Q: The target is the flagellar protein FliT from Cyanophyceae: MAKLTDETLTLIFQLLRQLAEGIEDASATEWLLFERYGETERTITELDELQSARERQRISYSRLNSILLTVLEAQPVASNAMLDLLAQAIEQASANLAGSNASIREIKEVWNLSS

The starting binder is a nanobody, numbered sequentially along its chain: QVQLQESGGGLVAAGGSLRLSCAASGNTSSISIMGWYRQAPGKERELVASILRSGFALYADSVKGRFTISRDNAKNTVYLAMASLKPEDTAVYYCAAASSSSYVSVFLSEDAFDYWGQGTQVTVSS

The predicted pose of the binder on its target:
């Protein structure tokens, strides 16, 4: 049947949770950077990167969640094509999560925002 | 064809540490997910940890905080750092991997991993 394993469901929900945390982290970092230093020639690139990191994670969250629900609704089984879309969404979301977290962490370190 | 070779198992006292390695060889460019499973005598095989190419990792609840999975994509090697080992961690540990083309089958069954190692014994003495 089209029943996803507990491991797969756990992986997807942990990925969704971390994307949500990353969206919040990007938003909080953007606010703090702007609050402390404003929008200047020195900060504009970092502010733009934080906005981009938030948007990449938001898109990944929405796509992964939508495909997951479609897979869960499929009867009697999810098609191989739908499972391929799920696999692609997982890989894209995990790559975007890793890249966004790295960008946010680097900005926090350069500007001493992590404490 | 992909071959998986585990190493690093052995006997260790409770509270100790071990580091398992699993090197993949052959046509490895297509591997998308790798992981560690374990099977204790009289028990079903269970997931310990898995890791995507991106580095995103999933852990069993029983090992969270004590075990760390990591992956070197250039070497096609996955590692399992095991700390604070307990007698209940005693098991044969198996490396598993799935290619991109068979990855979706893993969503429906743990037995759908394309490649399995022969296992390495970890024994934790009390």
């Amino acid at each position: 049947m089209a029943k996803l394993t507990d491991e797969t469901l756990t992986l997807i929900f942990q990925l969704l949770r971390q994307l949500a945390e990353g969206i919040e982290d990007a938003s909080a970092t953007e606010w703090l950077l702007f609050e402390r230093y404003g929008e200047t020639e020195r900060t504009i690139t970092e502010l733009d990167e934080l906005q981009s990191a938030r948007e990449r994670q938001r898109i990944s969250y929405s796509r992964l969640n939508s495909i997951l629900l479609t897979v869960l609704e499929a009867q009697p089984v999810a098609s191989n094509a739908m499972l391929d879309l799920l696999a692609q969404a997982i890989e894209q979301a995990s790559a975007n999560l890793a890249g966004s977290n790295a960008s946010i962490r680097e900005i926090k370190e350069v500007w001493n925002l992590s404490s | 064809q992909v071959q998986l070779q585990e190493s690093g198992g052995g006997l260790v006292a409770a509270g100790g540490s071990l580091r398992l390695s699993c090197a993949a060889s052959g046509n490895t460019s297509s591997i998308s997910i790798m992981g560690w499973y374990r099977q204790a005598p009289g028990k079903e095989r269970e997931l310990v940890a898995s890791i995507l190419r991106s580095g995103f990792a999933l852990y069993a609840d029983s090992v969270k905080g004590r075990f760390t999975i990591s992956r070197d994509n250039a070497k096609n090697t996955v590692y399992l750092a095991m700390a604070s080992l307990k007698p209940e961690d005693t098991a044969v540990y198996y490396c598993a991997a799935a290619s991109s083309s068979s990855y979706v089958s893993v969503f429906l069954s743990e037995d759908a991993f394309d490649y399995w190692g022969q296992g390495t014994q970890v024994t934790v003495s009390s």

Where do they meet?

A: On a mostly helical target surface, where leucines including Leu11, Leu15, Leu83 and Leu86 lie among polar residues. The binder's CDR2 covers the Leu11 area, while its CDR3 reaches Leu83 and the target's N-terminus. All structures and outcomes here are predictions, not measurements, and real binding may differ.

Q: What do L52M and L58F do to the binder?

A: The mutant ranks lower. In CDR2, Met52 packs against target Leu11 and Ile90, and Phe58 keeps the leucine's partners. But the pose shifts, and binder Phe56 loses target Leu97, among other losses.

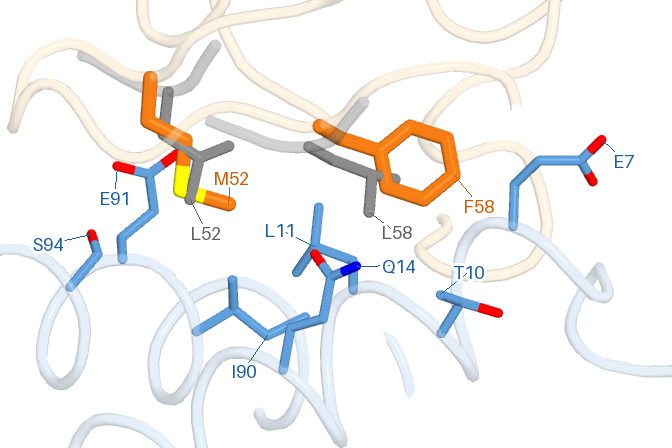
L52M and L58F near target Leu11 and Ile90, with old side chains gray, new ones orange and target residues blue. Dashes in these pictures mark polar contacts in a single prediction; the text counts only contacts that most of the models share.

Q: What about F56D with A57T?

A: It scores far below the parent sequence, with no reliable pose. Ala57 has no steady contact, but Phe56 lies against target Leu11, Leu15 and Leu97, a greasy patch that probably suits a charged aspartate poorly.

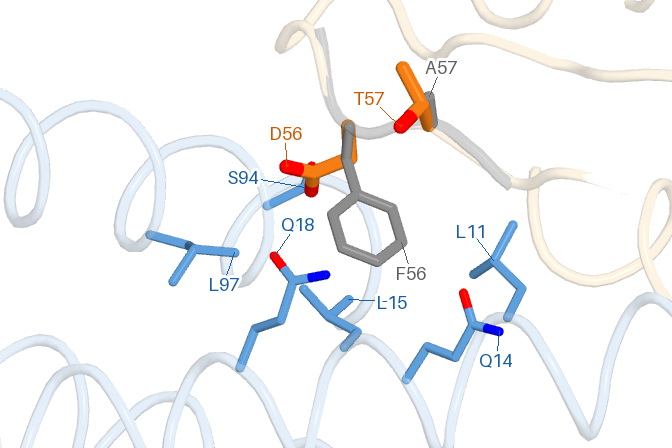
F56D and A57T on the earlier pose, near target Leu11 and Leu15.

Q: And S100G with L108N, in CDR3?

A: The predicted effect is positive, and this becomes the parent sequence. Neither residue at 100 has a steady contact. Leu108 packs on target Ala2, Leu4 and Leu83, whereas Asn108 only grazes Thr5. The pose shifts: binder Ser109 hydrogen-bonds to target Glu7, and the Tyr103 backbone to target Thr8, though other contacts go. Either replacement could be responsible.

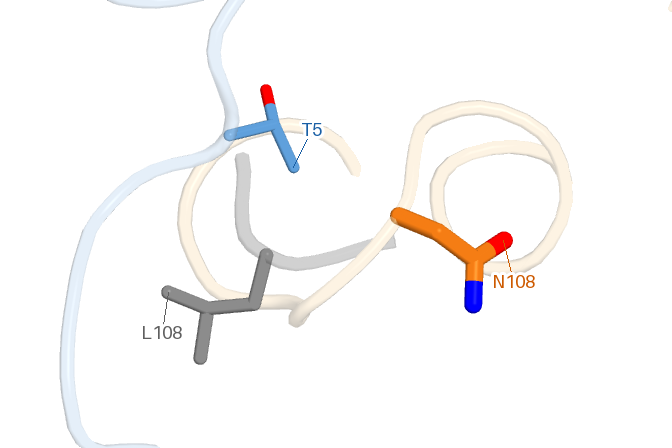
L108N beside target Thr5, with the old binder on the new pose.

Q: How does S54D with L58Y fare?

A: Computed binding goes down sharply, and placement becomes uncertain. Ser54 hydrogen-bonds to target Ser94, and aspartate there may be repelled by nearby target Glu91. Tyr58 also adds bulk by target Leu11.

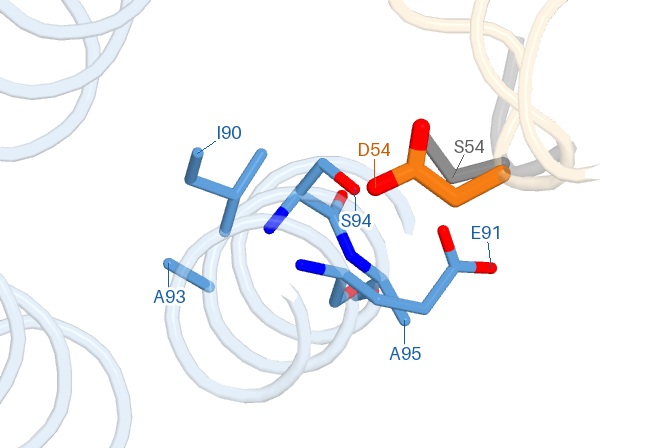
S54D on the earlier pose, near target Glu91 and Ser94.

Q: What happens with L58N and V106L?

A: The mutant ranks much lower. Leu58 rests on target Glu7, Thr10 and Leu11, but polar Asn58 makes no lasting contact, suggesting that this spot needs a hydrophobic group. Leu106 loses valine's faint touch on the target's N-terminus.

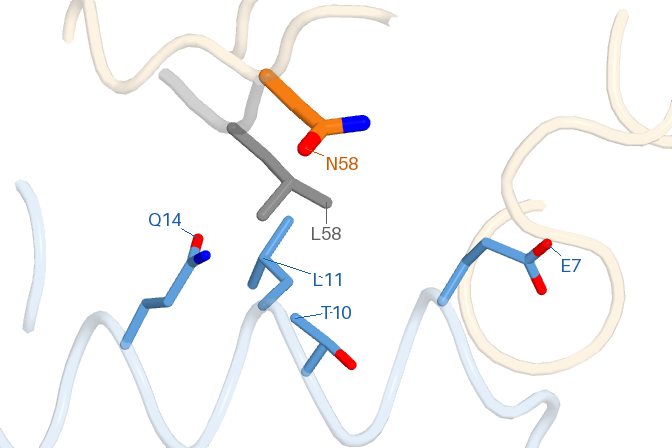
L58N near target Glu7, Thr10 and Leu11.

Q: And L52F with R53Y?

A: The pair is predicted to be strongly deleterious, leaving no dependable pose. A ring may crowd the place where Leu52 meets target Leu11, and Tyr53 removes a positive charge near target Glu91.

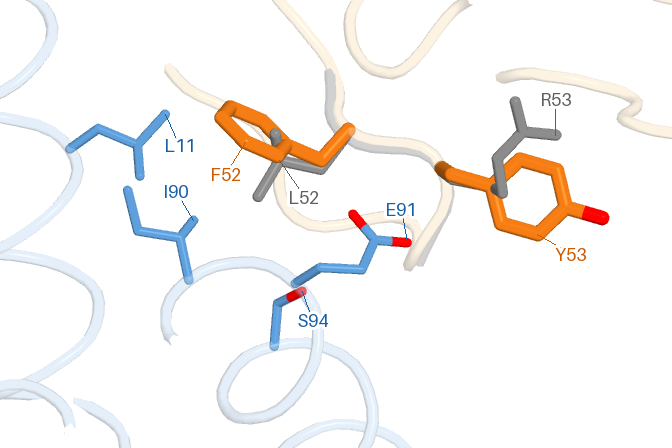
L52F and R53Y on the earlier pose, near target Leu11 and Glu91.

Q: What of S54G with F56I?

A: It scores far lower, and the pose is unresolved. Glycine lacks the hydroxyl that bonds to target Ser94, and isoleucine probably cannot span the target's Leu11, Leu15 and Leu97 as the ring does.

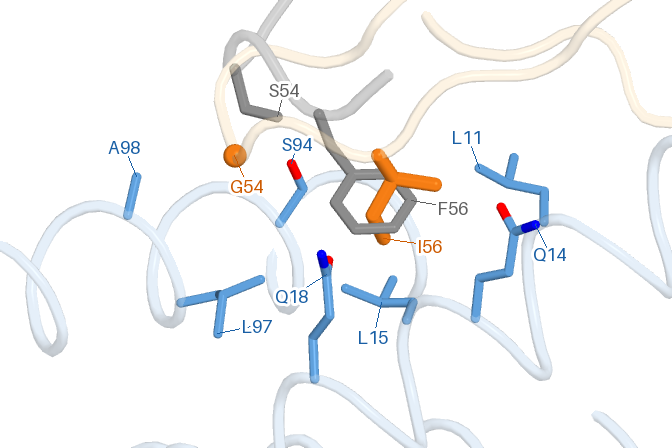
S54G and F56I near target Leu15 and Ser94.

Q: How about Y103H with N108Y?

A: The predicted effect is strongly negative, with no trustworthy pose. Tyr103 bonds to target Thr8 through its backbone, which histidine shares, and Asn108 hardly contacts the target, so the contacts leave this unexplained.

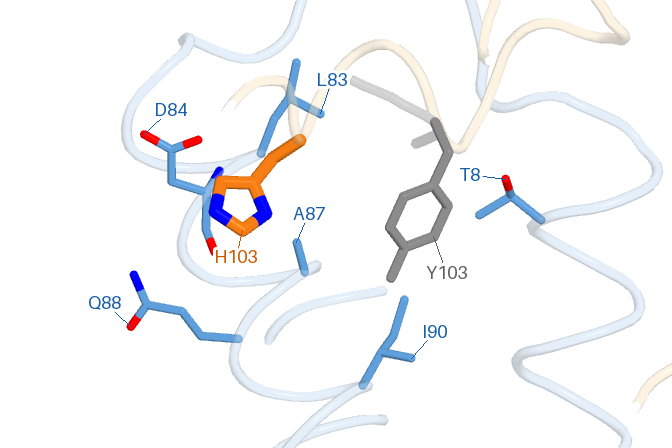
Y103H on the earlier pose, near target Thr8 and Ala87.

Q: What do L58V and S101A do?

A: Computed binding goes down steeply, without a clear pose. Valine may be too short to reach target Thr10 and Leu11, and alanine cannot make Ser101's hydrogen bond to target Asp84.

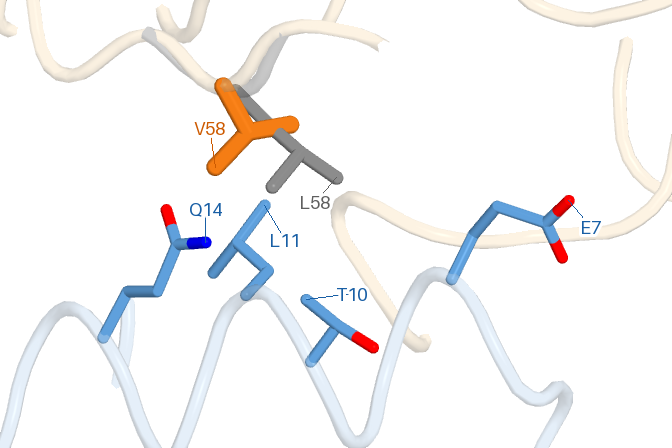
L58V on the earlier pose, near target Thr10 and Leu11.

Q: And V106I with N108M?

A: This ranks far below the parent sequence. Old and new side chains alike only brush the target, but the pose shifts and the hydrogen bonds to target Thr8 and Glu7 vanish. The loop's arrangement may matter more here than direct contact.

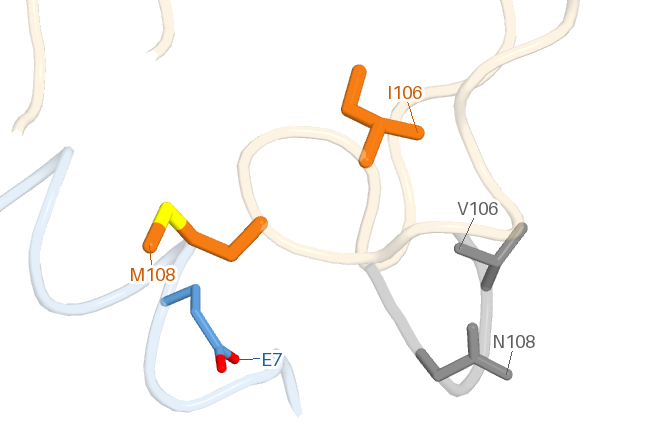
V106I and N108M near target Glu7, with the old binder on the new pose.

Q: What about L58Y with F107L?

A: The mutant scores much lower and has no convincing pose. Tyrosine may fit poorly in Leu58's place on target Leu11, while Leu107 removes a ring resting on target Met1 and Ala2.

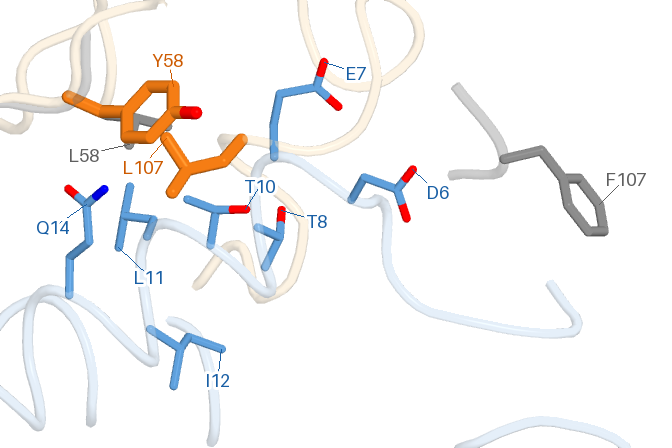
L58Y and F107L on the earlier pose, with target Glu7, Thr8 and Leu11.

Q: How does F56Y with V104L fare?

A: It is predicted to be beneficial and becomes the parent sequence. Tyr56 keeps most of the ring's packing and adds hydrogen bonds to target Gln14 and the backbone of Leu11 and Leu15. The backbone of binder Ala57 also bonds to Gln14. The longer Leu104 keeps valine's partners, target Leu83 and Ala87, and reaches Leu86. These gains plausibly outweigh the lost bonds to target Thr8 and Glu7, though the credit cannot be divided.

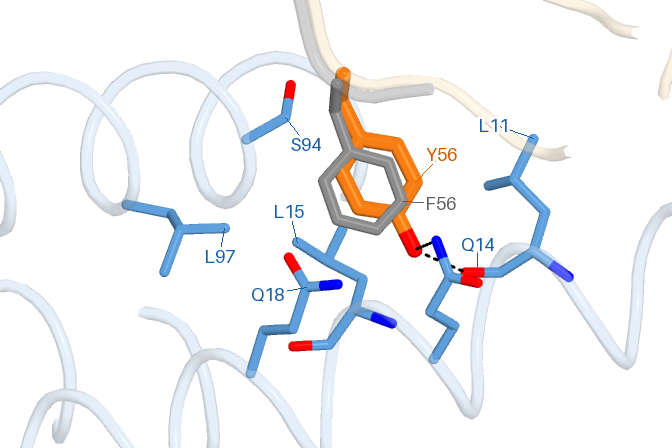
F56Y near target Leu11, Gln14 and Leu15.

Q: And Y56I with F107R?

A: Computed binding goes far down, with no settled pose. Phe107 has no steady contact in this parent sequence, so the likelier cause is isoleucine lacking both Tyr56's ring and its hydroxyl.

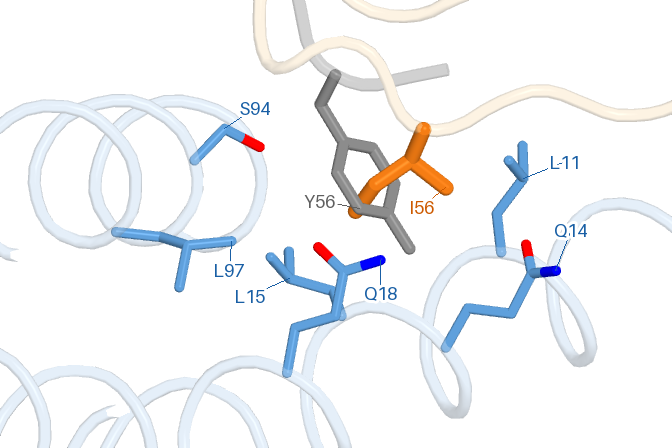
Y56I near target Leu11, Gln14 and Leu15.

Q: What happens with L58T and L104M?

A: The mutant ranks much lower, and its placement is unreliable. Threonine offers target Leu11 less hydrophobic surface, and flexible methionine may fit target Leu83 and Leu86 less snugly than leucine.

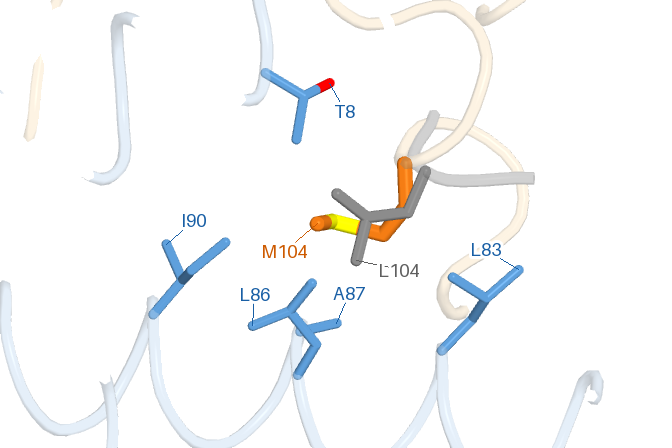
L104M near target Leu83, Leu86 and Ala87.

Q: What of L104G with F107L?

A: The predicted effect is heavily negative, with no firm pose. Glycine removes the side chain covering target Leu83, Leu86 and Ala87, which probably matters more than replacing the unengaged Phe107.

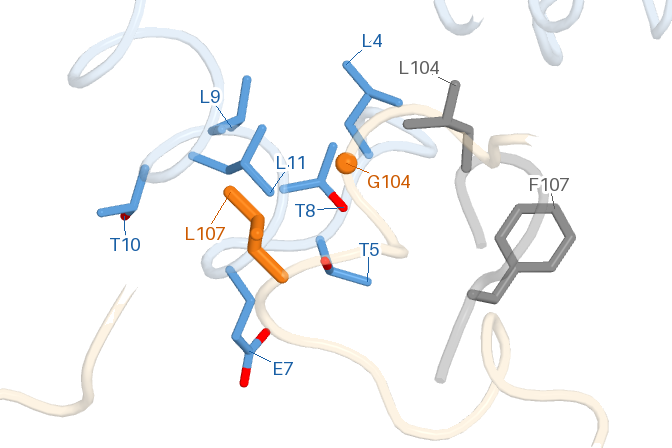
L104G and F107L on the earlier pose, with target Leu4, Thr8 and Leu11.

Q: How about S101R with L104Y?

A: It scores far below the parent sequence, with no credible pose. Arginine could in principle pair with target Asp84, but may be too long for Ser101's place. Tyrosine may likewise overfill the space by target Leu86.

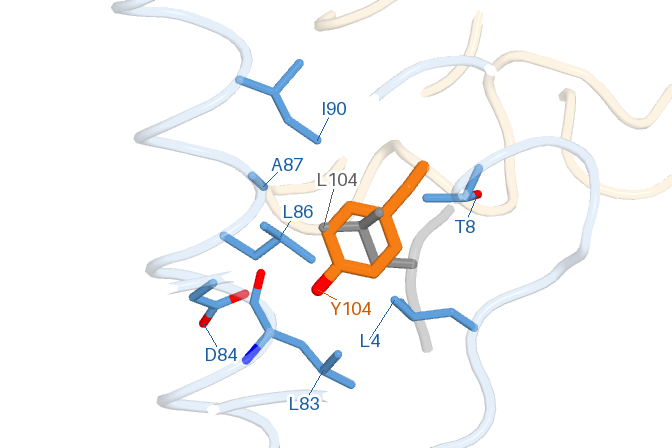
L104Y near target Leu83, Asp84 and Leu86.

Q: And L58Y with V106I?

A: This is predicted to be strongly deleterious. Tyr58 keeps target Thr10 and Leu11 and adds Glu7, while position 106 stays peripheral. Binder Tyr56 loses its bond to the target's Leu11 backbone but gains one to Gln18. The contacts hardly explain so large a drop.

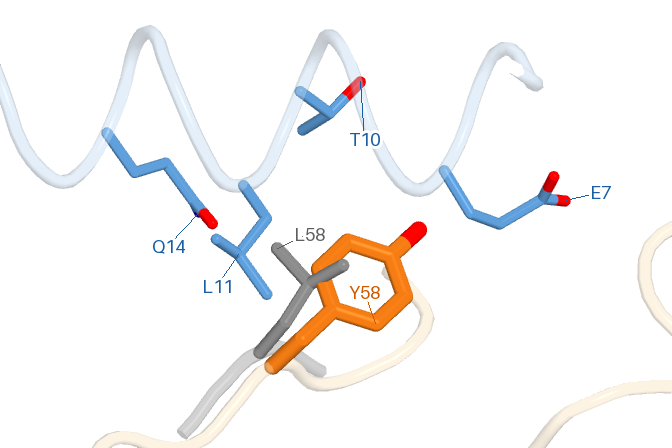
L58Y near target Glu7, Thr10 and Leu11.

Q: Which design is best overall?

A: The one carrying F56Y, S100G, V104L and L108N, which ranks far higher than the start and has a confidently predicted interface: QVQLQESGGGLVAAGGSLRLSCAASGNTSSISIMGWYRQAPGKERELVASILRSGYALYADSVKGRFTISRDNAKNTVYLAMASLKPEDTAVYYCAAASGSSYLSVFNSEDAFDYWGQGTQVTVSS

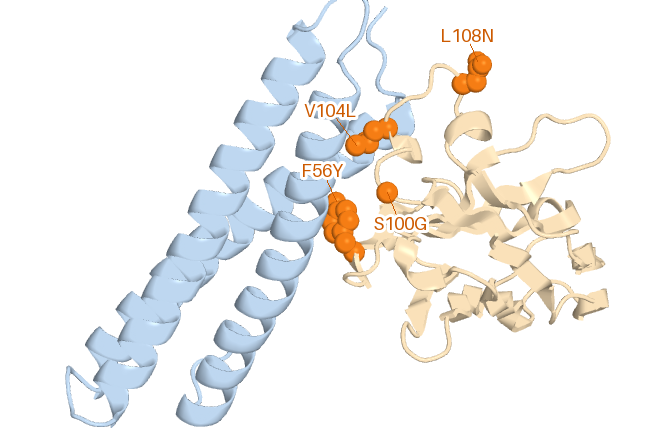
The final complex, with the target pale blue, the binder pale orange and side chains that differ from the start as orange spheres.

Q: What does this target want from a binder?

A: The predictions favor two hydrophobic anchors edged with polar contacts. In CDR2, they favor an aromatic ring at 56 against target Leu11 and Leu15, with tyrosine adding hydrogen bonds, and leucine at 58 on target Thr10 and Leu11. In CDR3, they favor leucine at 104 against target Leu83, Leu86 and Ala87. Around these, binder Ser54 bonds to target Ser94, Ser101 bonds to target Asp84, and Arg53 forms a salt bridge with target Glu91.

Since replacements come in pairs, single-position preferences are inferences. The predictions argue against losing the ring at 56, replacing Leu58 with anything aromatic, shorter or polar, putting glycine, methionine or tyrosine at 104, and giving up either hydrogen-bonding serine.